# Minibinder design against a Vibrio parahaemolyticus conjugal transfer protein

The site on this conjugal transfer protein from Vibrio parahaemolyticus posed a problem of mixed chemistry. Aromatic, aliphatic and sulfur-containing side chains lay among charged groups and loop backbone, so a binder had to cover nonpolar surface without stranding polar atoms away from water.

Target sequence: MRKSLLSLYVSTLVMGVIPMTSLMVSPAAYAASDADCSIWLCLPTGFPSGCDDAKSAFKQRIKKLKSPLPDFAGCLLKGAPIRGSEMSMKEGIAALMPDGRYIHDTDCKHYWDAPNDKWVWRPQGCVGTRYYVDTLMDSQPYGERFYYQR

Starting minibinder, 74 residues: MKFRLEDLSKLENGGAAKAIDENGKVYPAFAQIEPNYVVLKSVIDGKLKKKKFKSIDELVKVVENGEEIEFEEV

Predicted structure:
């Protein structure tokens, strides 16, 4: 019994240590999924036909509190050439209005209106805060500003 | 519609490129490496489109030779 428990314990430790440290970290850490990397193409174009896998990957990133886009370098393997296309993003916030317009670079917040003894939304009538992403290819705009909620 | 490819990154397992249409409009394109082929992807005319190549070496030759390609719908 004691030799069997020690044997199981040693086997568990060996499997737990070696597989966790060597195999699981290296492949996953450096190979972004195809679906994740396709967000760079699909998000700025509004997730058109053929982008369902990228859309699902995007939703999972937001659910897991990740950046809306994966690291661009992680979608290209190491050893990128001196010359090549680059993509980047700029993030921001906006207040969504009831008519569907956005007031950019402000949140939608609740304030106490002392003269009228009530809580009001600023900007007035706003529905909620939204996040946005602008996507760039070689520092030039690519596609359209994409709005989302966290 | 035909596209010319430029700026292919020289990557061991893939690359990013520009696909340029007949009117000079530029589209980002990603090469995804699979075990037996390479897939070039881009969003063209509101659809994700793909083009398969037998290898990364074939894709590199297409870019270097200035050969035009056509994408297929996914």
């Amino acid at each position: 019994m004691r030799k069997s428990l020690l044997s199981l314990y040693v086997s568990t430790l060996v499997m737990g240590v070696i597989p966790m440290t060597s195999l699981m970290v290296s492949p996953a850490a450096y190979a972004a999924s195809d679906a994740d990397c396709s967000i760079w193409l699909c998000l700025p174009t509004g997730f058109p036909s053929g982008c369902d896998d990228a859309k699902s990957a995007f939703k999972q990133r937001i659910k897991k509190l990740k950046s809306p886009l994966p690291d661009f370098a992680g979608c290209l393997l190491k050893g990128a050439p001196i010359r090549g296309s680059e993509m980047s993003m700029k993030e921001g916030i906006a207040a969504l209005m009831p008519d569907g317009r956005y007031i950019h670079d402000t949140d939608c917040k609740h304030y106490w209106d002392a003269p009228n003894d009530k809580w009001v939304w600023r900007p007035q009538g706003c529905v909620g805060t939204r996040y946005y992403v602008d996507t760039l290819m070689d520092s030039q705009p690519y596609g359209e500003r994409f709005y989302y909620q966290r | 519609m035909k596209f010319r490819l430029e700026d292919l990154s020289k990557l061991e397992n893939g690359g990013a490129a520009k696909a340029i249409d007949e009117n000079g409009k530029v589209y980002p394109a990603f090469a995804q490496i699979e075990p037996n082929y390479v897939v070039l992807k881009s969003v063209i005319d509101g659809k994700l489109k793909k083009k398969k190549f037998k290898s990364i070496d074939e894709l590199v030759k297409v870019v270097e030779n200035g050969e035009e390609i056509e994408f297929e719908e996914v």

Nothing was measured in a lab: both the structures and the effect of each swap were computed. Each mutant was made from the best design so far and compared with it. Target residues are labelled as such, and all others belong to the binder.

1. The interface after K41H was predicted to be less stable. In the binder's fourth strand, K41 had formed a salt bridge with target D34 and a hydrogen bond to target S38. Histidine is shorter and mostly uncharged, so it probably could not serve both partners, although the mutant could not be placed reliably enough to tell. K41 stayed.

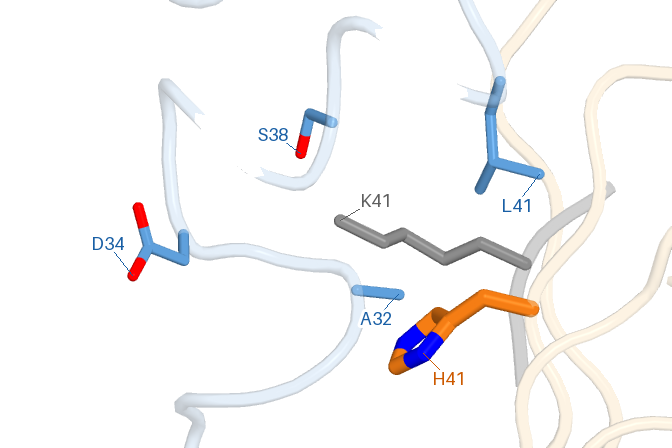
K41H beside target A32, D34, S38 and L41, with the old side chain in gray, the new one in orange and target residues in blue. The close-ups each come from a single predicted structure, whose polar contacts are dashed; a bond that most other predictions lack is treated as absent in the text.

2. With A16L/F30M, binding was expected to improve. A16, in the second strand, had only grazed the target, whereas leucine lay against target F72, S85, E86 and M87. In the third strand, F30 had contacted target W40, L41, F72 and M87, while methionine met target C37. Leucine plausibly filled spare nonpolar space as the flexible methionine made room, but neither swap was tested alone. Both were carried forward.

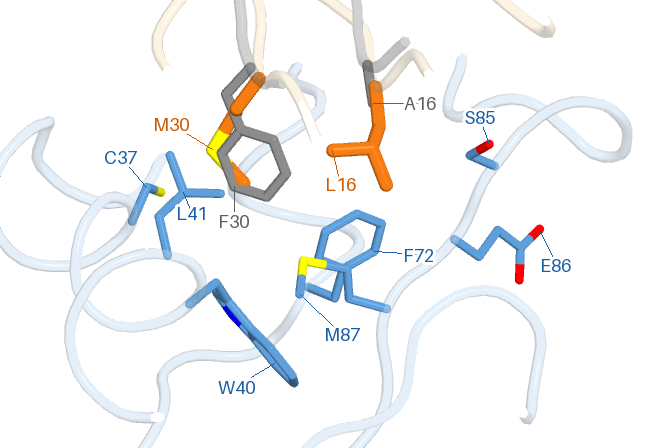
A16L/F30M among target C37, W40, L41, F72, S85, E86 and M87.

3. The modelled interaction between the target and the L48I mutant suffered badly. L48, in the fifth strand, had rested on target G50 and shared a backbone hydrogen bond with target S49. Isoleucine touched target G50 and C51 but lost that bond. Its branch sits closer to the main chain, which may have disturbed the backbone pairing. Leucine was kept.

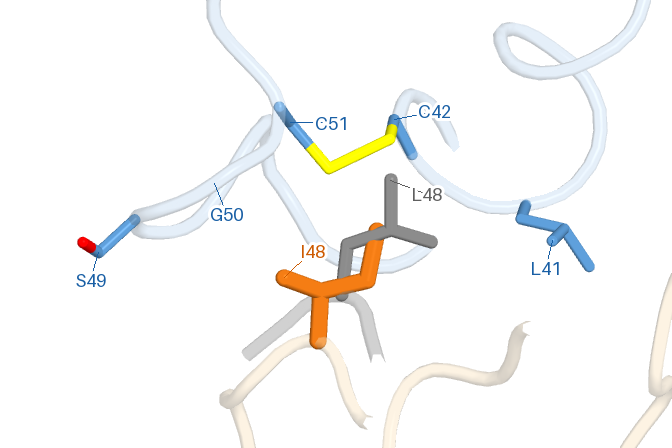
L48I with target L41, C42, S49, G50 and C51.

4. When K10L was introduced, the predicted complex was much weaker. K10, in a loop, had only brushed target R83, and leucine found no lasting partner, while M30 gained contact with target L41. These small changes did not explain so large a loss, though a greasy side chain may be ill suited to a loop near arginine. The swap was dropped.

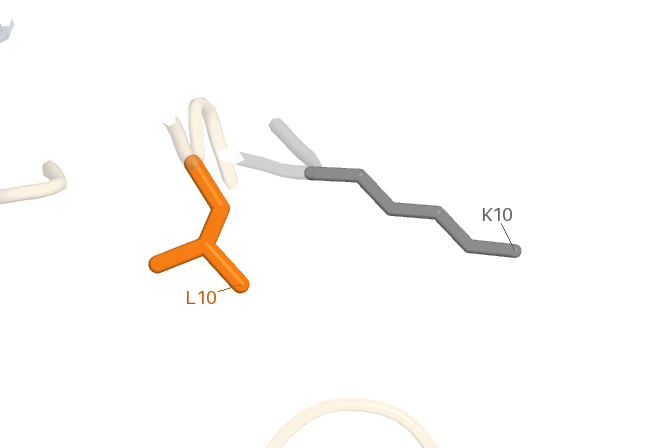
K10L, with the old binder laid onto the new pose and no target residue close enough to draw.

5. D7E/K18A lowered the binder's predicted affinity. D7, in the first strand, had sat near the like charge of target D138, and glutamate instead skimmed target I82 and R83. In the second strand, K18 gave up a salt bridge with target D138, leaving alanine in faint contact with target M137. M30 also moved from target C37 to target L41. The lost charge pair may have mattered, but its share could not be separated. Neither swap was kept.

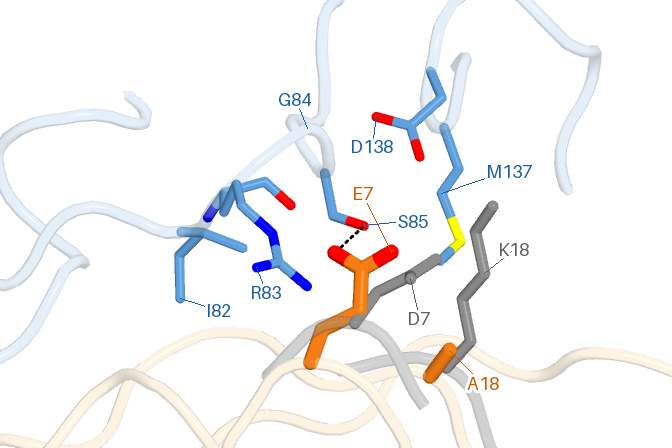
D7E/K18A near target I82, R83, G84, S85, M137 and D138.

6. After L16W, the computed interface was about as stable as before. Tryptophan preserved the second strand's contacts with target F72, S85 and M87, lost target E86, and reached target W40 and L41. The nonpolar patch apparently had room for a large ring but offered no net reward for it. The best design so far retained leucine.

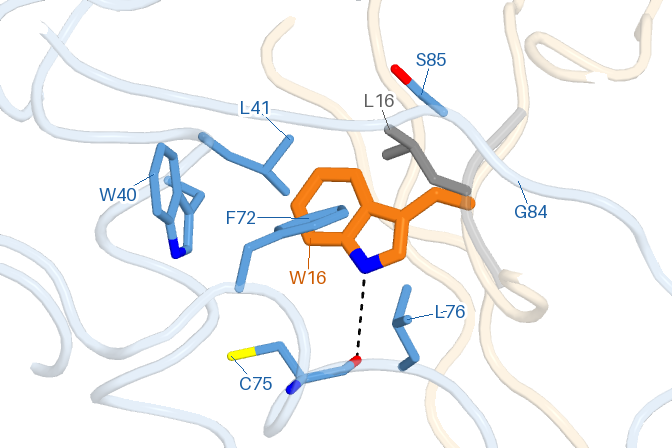
L16W among target W40, L41, F72, C75, L76, G84 and S85.

7. With K18R/L48I, binding was expected to be severely compromised. The mutant had no dependable placement, leaving the fate of two links unknown: the salt bridge from K18 to target D138 and the backbone bond from L48 to target S49. Arginine preserves positive charge, and L48I had already done comparable harm alone, so isoleucine was the likelier cause. Both swaps were discarded.

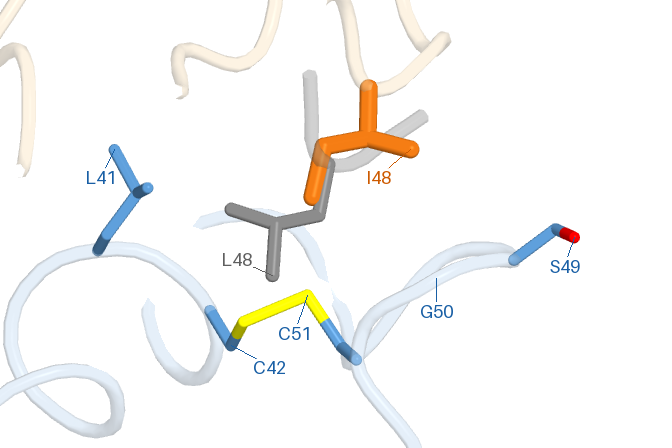
The L48I swap of this mutant, with target L41, C42, S49, G50 and C51.

8. For P28L/V43Q, the predicted interaction suffered greatly. P28, in the third strand, had nestled against target L41, M87, M137 and Y142, and V43, in the fourth, against target L41 and T45. No trustworthy bound arrangement emerged. Leucine may have crowded its site, or glutamine may have brought a polar amide onto nonpolar surface. The two compact original residues stayed.

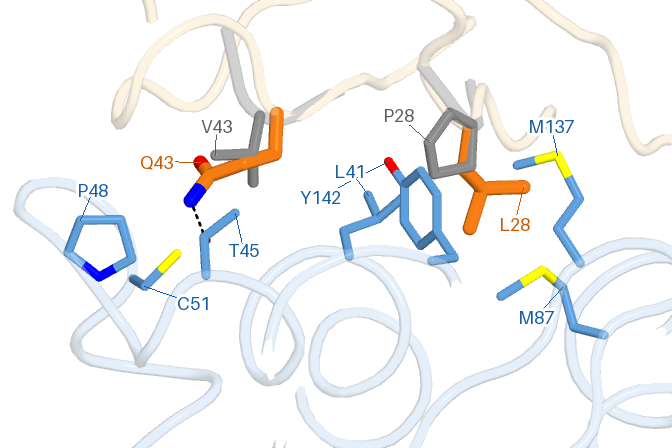
P28L/V43Q with target L41, T45, P48, C51, M87, M137 and Y142.

9. When K10E was introduced, the modelled complex was tighter. Lysine had lain at the fringe of target R83, and glutamate made similarly light contact with target A80, I82 and R83. No salt bridge appeared at this stage, but a negative charge near arginine plausibly replaced repulsion with attraction, something the neutral leucine could not supply. This mutant became the best design so far.

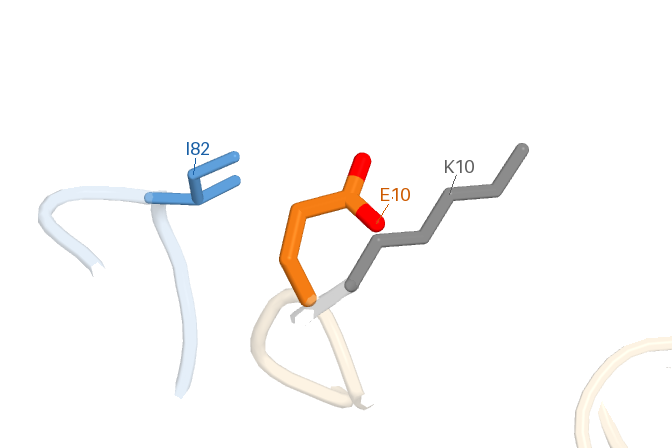
K10E beside target I82.

10. E10Y/N13G rendered the binder far less potent in predicted binding. Tyrosine lost the loop's light contacts with target A80, I82 and R83. N13 had leaned on target K78 and made a backbone hydrogen bond with target L77, whereas glycine bonded to the backbone of target L76. S9 gained a hydrogen bond to the backbone of target R83, and L11 met target L77. Either the lost charge or the rearranged loop contacts could have been responsible. The pair was rejected.

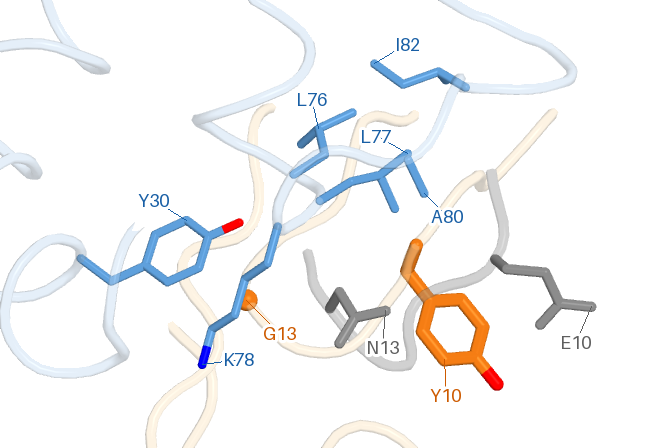
E10Y/N13G with target Y30, L76, L77, K78, A80 and I82.

11. The interface after V43H/K47L was computed to be far less stable. V43 had covered target L41 and T45, while K47, in the fifth strand, had scarcely reached target P48 and S49. The new contacts were too uncertain to read. A larger, more polar residue at position 43 had again accompanied a large loss, suggesting a preference for compact nonpolar side chains, though a second swap clouded both cases. V43 and K47 remained.

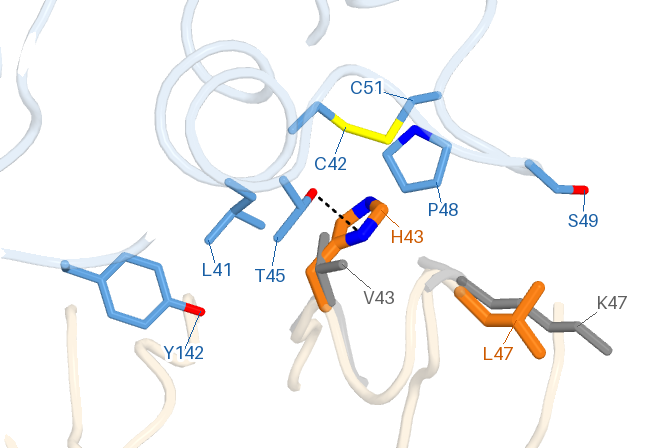
V43H/K47L with target L41, C42, T45, P48, S49, C51 and Y142.

12. With K18M/L48G, binding was expected to be heavily impaired. K18 had lain against target M137 and paired with target D138, and L48 had held target S49 and G50. The mutant found no convincing position on the target. Methionine cannot form a salt bridge, and glycine removes side-chain packing while loosening a strand, so either could have contributed. Neither was carried forward.

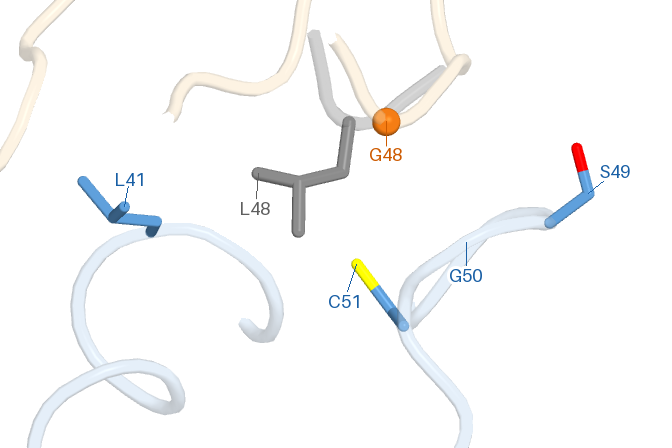
The L48G swap of this mutant, with target L41, S49, G50 and C51.

13. The computed interaction between the target and the P28A mutant suffered. Alanine kept the third strand's contacts with target M87, M137 and Y142 and added a backbone hydrogen bond to the last, but no longer reached target L41. V43 picked up target C42 and P48, yet these gains did not compensate. Proline's ring may have supplied a shape or rigidity that alanine lacked, and it was retained.

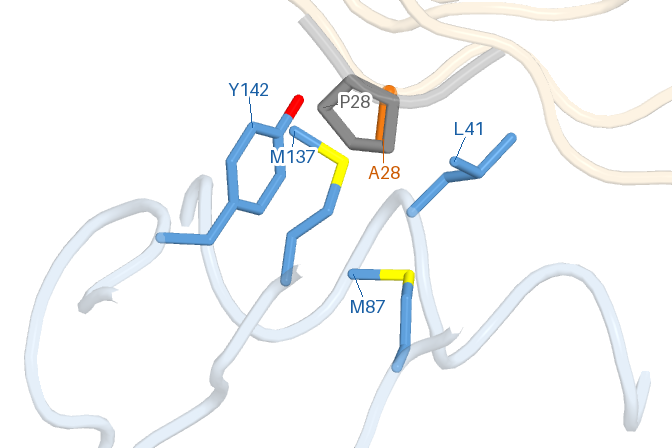
P28A among target L41, M87, M137 and Y142.

14. When D7N was introduced, the predicted strength of the complex was essentially unchanged. Asparagine removed the first strand's negative charge near target D138, but also lost a backbone hydrogen bond with target S85 and only grazed target G84 and S85. Relief of repulsion and loss of the bond may have cancelled out. D7 stayed in the best design so far.

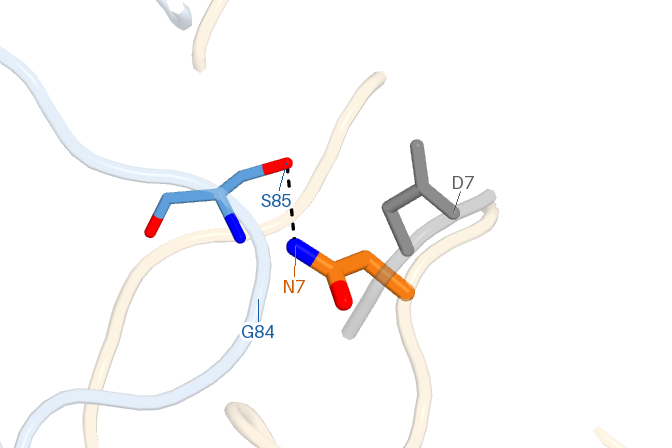
D7N beside target G84 and S85.

15. S9T/M30I sharply reduced the binder's expected affinity. S9, in a loop, had lightly touched target R83 and G84, and threonine gained a hydrogen bond to the backbone of target S85. M30 by now spanned target C37, W40, L41 and F72, of which isoleucine reached only L41. Poorer coverage by the shorter, branched side chain was a plausible cause, though S9T could not be cleared. Both were dropped.

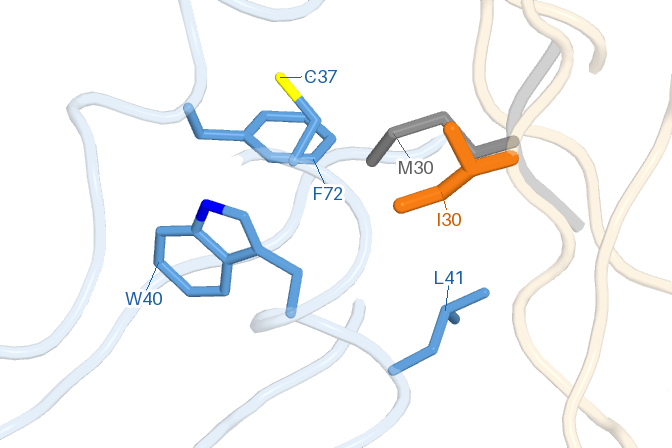
The M30I swap of this mutant, with target C37, W40, L41 and F72.

16. After G15A, the modelled interface was much less stable. The loop glycine had just reached target L76, and alanine pressed against it more fully, so closer contact did not mean a better fit. The methyl group may have crowded the approach, or the loop may have needed backbone angles that only glycine adopts easily. G15 was kept.

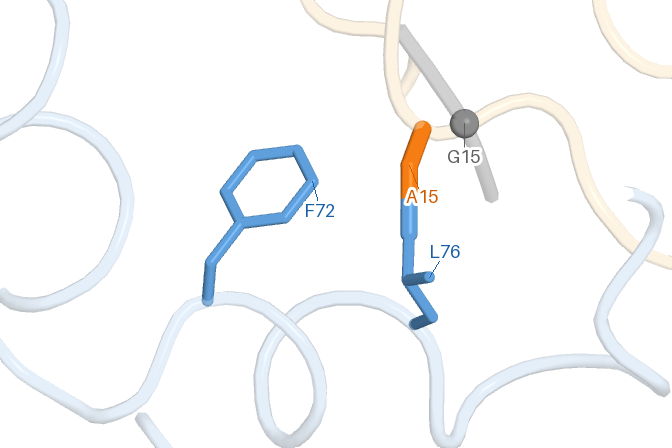
G15A beside target F72 and L76.

17. With V26E, binding was expected to improve greatly. V26, in the third strand, had rested on target M137, while glutamate had no consistent target contact and the binder shifted its pose. L8 gained two hydrogen bonds with target S85, E10 settled against target R83, and D7 no longer sat near target D138. The K18 salt bridge to target D138 and the P28 contact with target L41 were lost. The benefit probably came from this repositioning, although the contacts did not show why glutamate prompted it. The swap was carried forward.

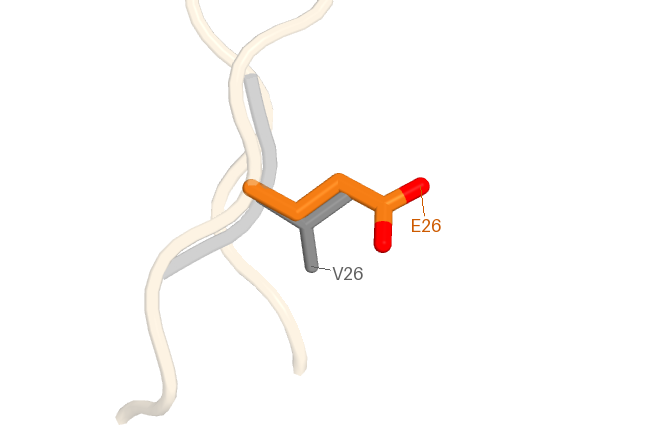
V26E, with the old binder laid onto the new pose and no target residue close enough to draw.

18. For G14F, the predicted interaction suffered severely. G14 had made only glancing contact with target L76, and the phenylalanine mutant could not be positioned with any certainty. As with neighbouring G15, the loop may have lacked room for a side chain or depended on glycine's backbone freedom. The swap was rejected.

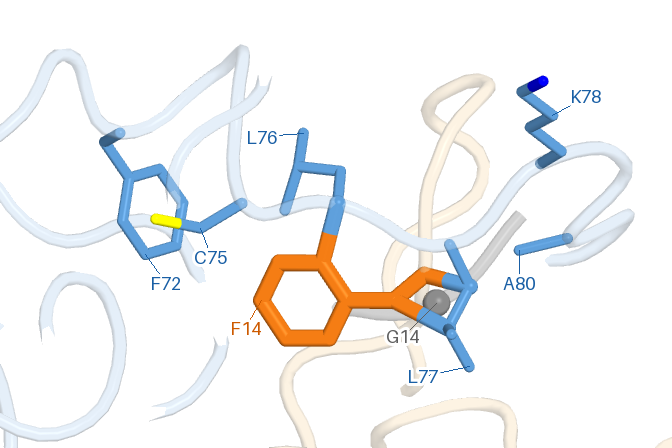
G14F with target F72, C75, L76, L77, K78 and A80.

The best design overall was mutant 17, which carried K10E/A16L/V26E/F30M. Its interface was modelled with confidence, and its predicted binding was far better than that of the starting design.

Final sequence: MKFRLEDLSELENGGLAKAIDENGKEYPAMAQIEPNYVVLKSVIDGKLKKKKFKSIDELVKVVENGEEIEFEEV

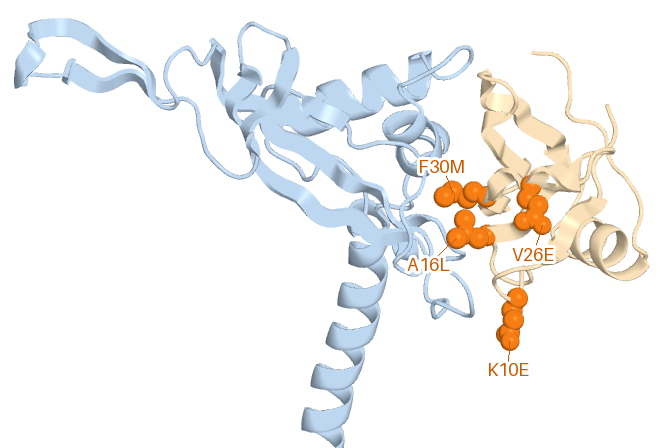
The whole final complex, with the target in pale blue, the binder in pale orange and the side chains that differ from the start as orange spheres.

The predictions favored a nonpolar centre built from side chains of particular shapes. L16 covered target F72, M87 and M137, M30 reached target C37, W40 and F72, P28 met target M137 and Y142, and V43 lay on target L41 and T45. Position 16 accepted either leucine or tryptophan, whereas position 28 preferred proline to alanine. The case for a flexible methionine at 30 and a compact valine at 43 rested on paired swaps.

Around that centre, they favored complementary charges and backbone hydrogen bonds. K41 and K50 paired with target D34, and E10 with target R83, while the backbones of L8, N13 and L48 bonded to target S85, L77 and S49, respectively. Glutamate was preferred to valine at 26 despite having no steady partner, and the final pose did without the K18 salt bridge.

The changes to avoid, by these predictions, were histidine at 41, isoleucine at 48, leucine at 10, and added bulk at G14 or G15 beside target L76. Larger polar residues at 43 and isoleucine at 30 were also suspect, on less direct evidence.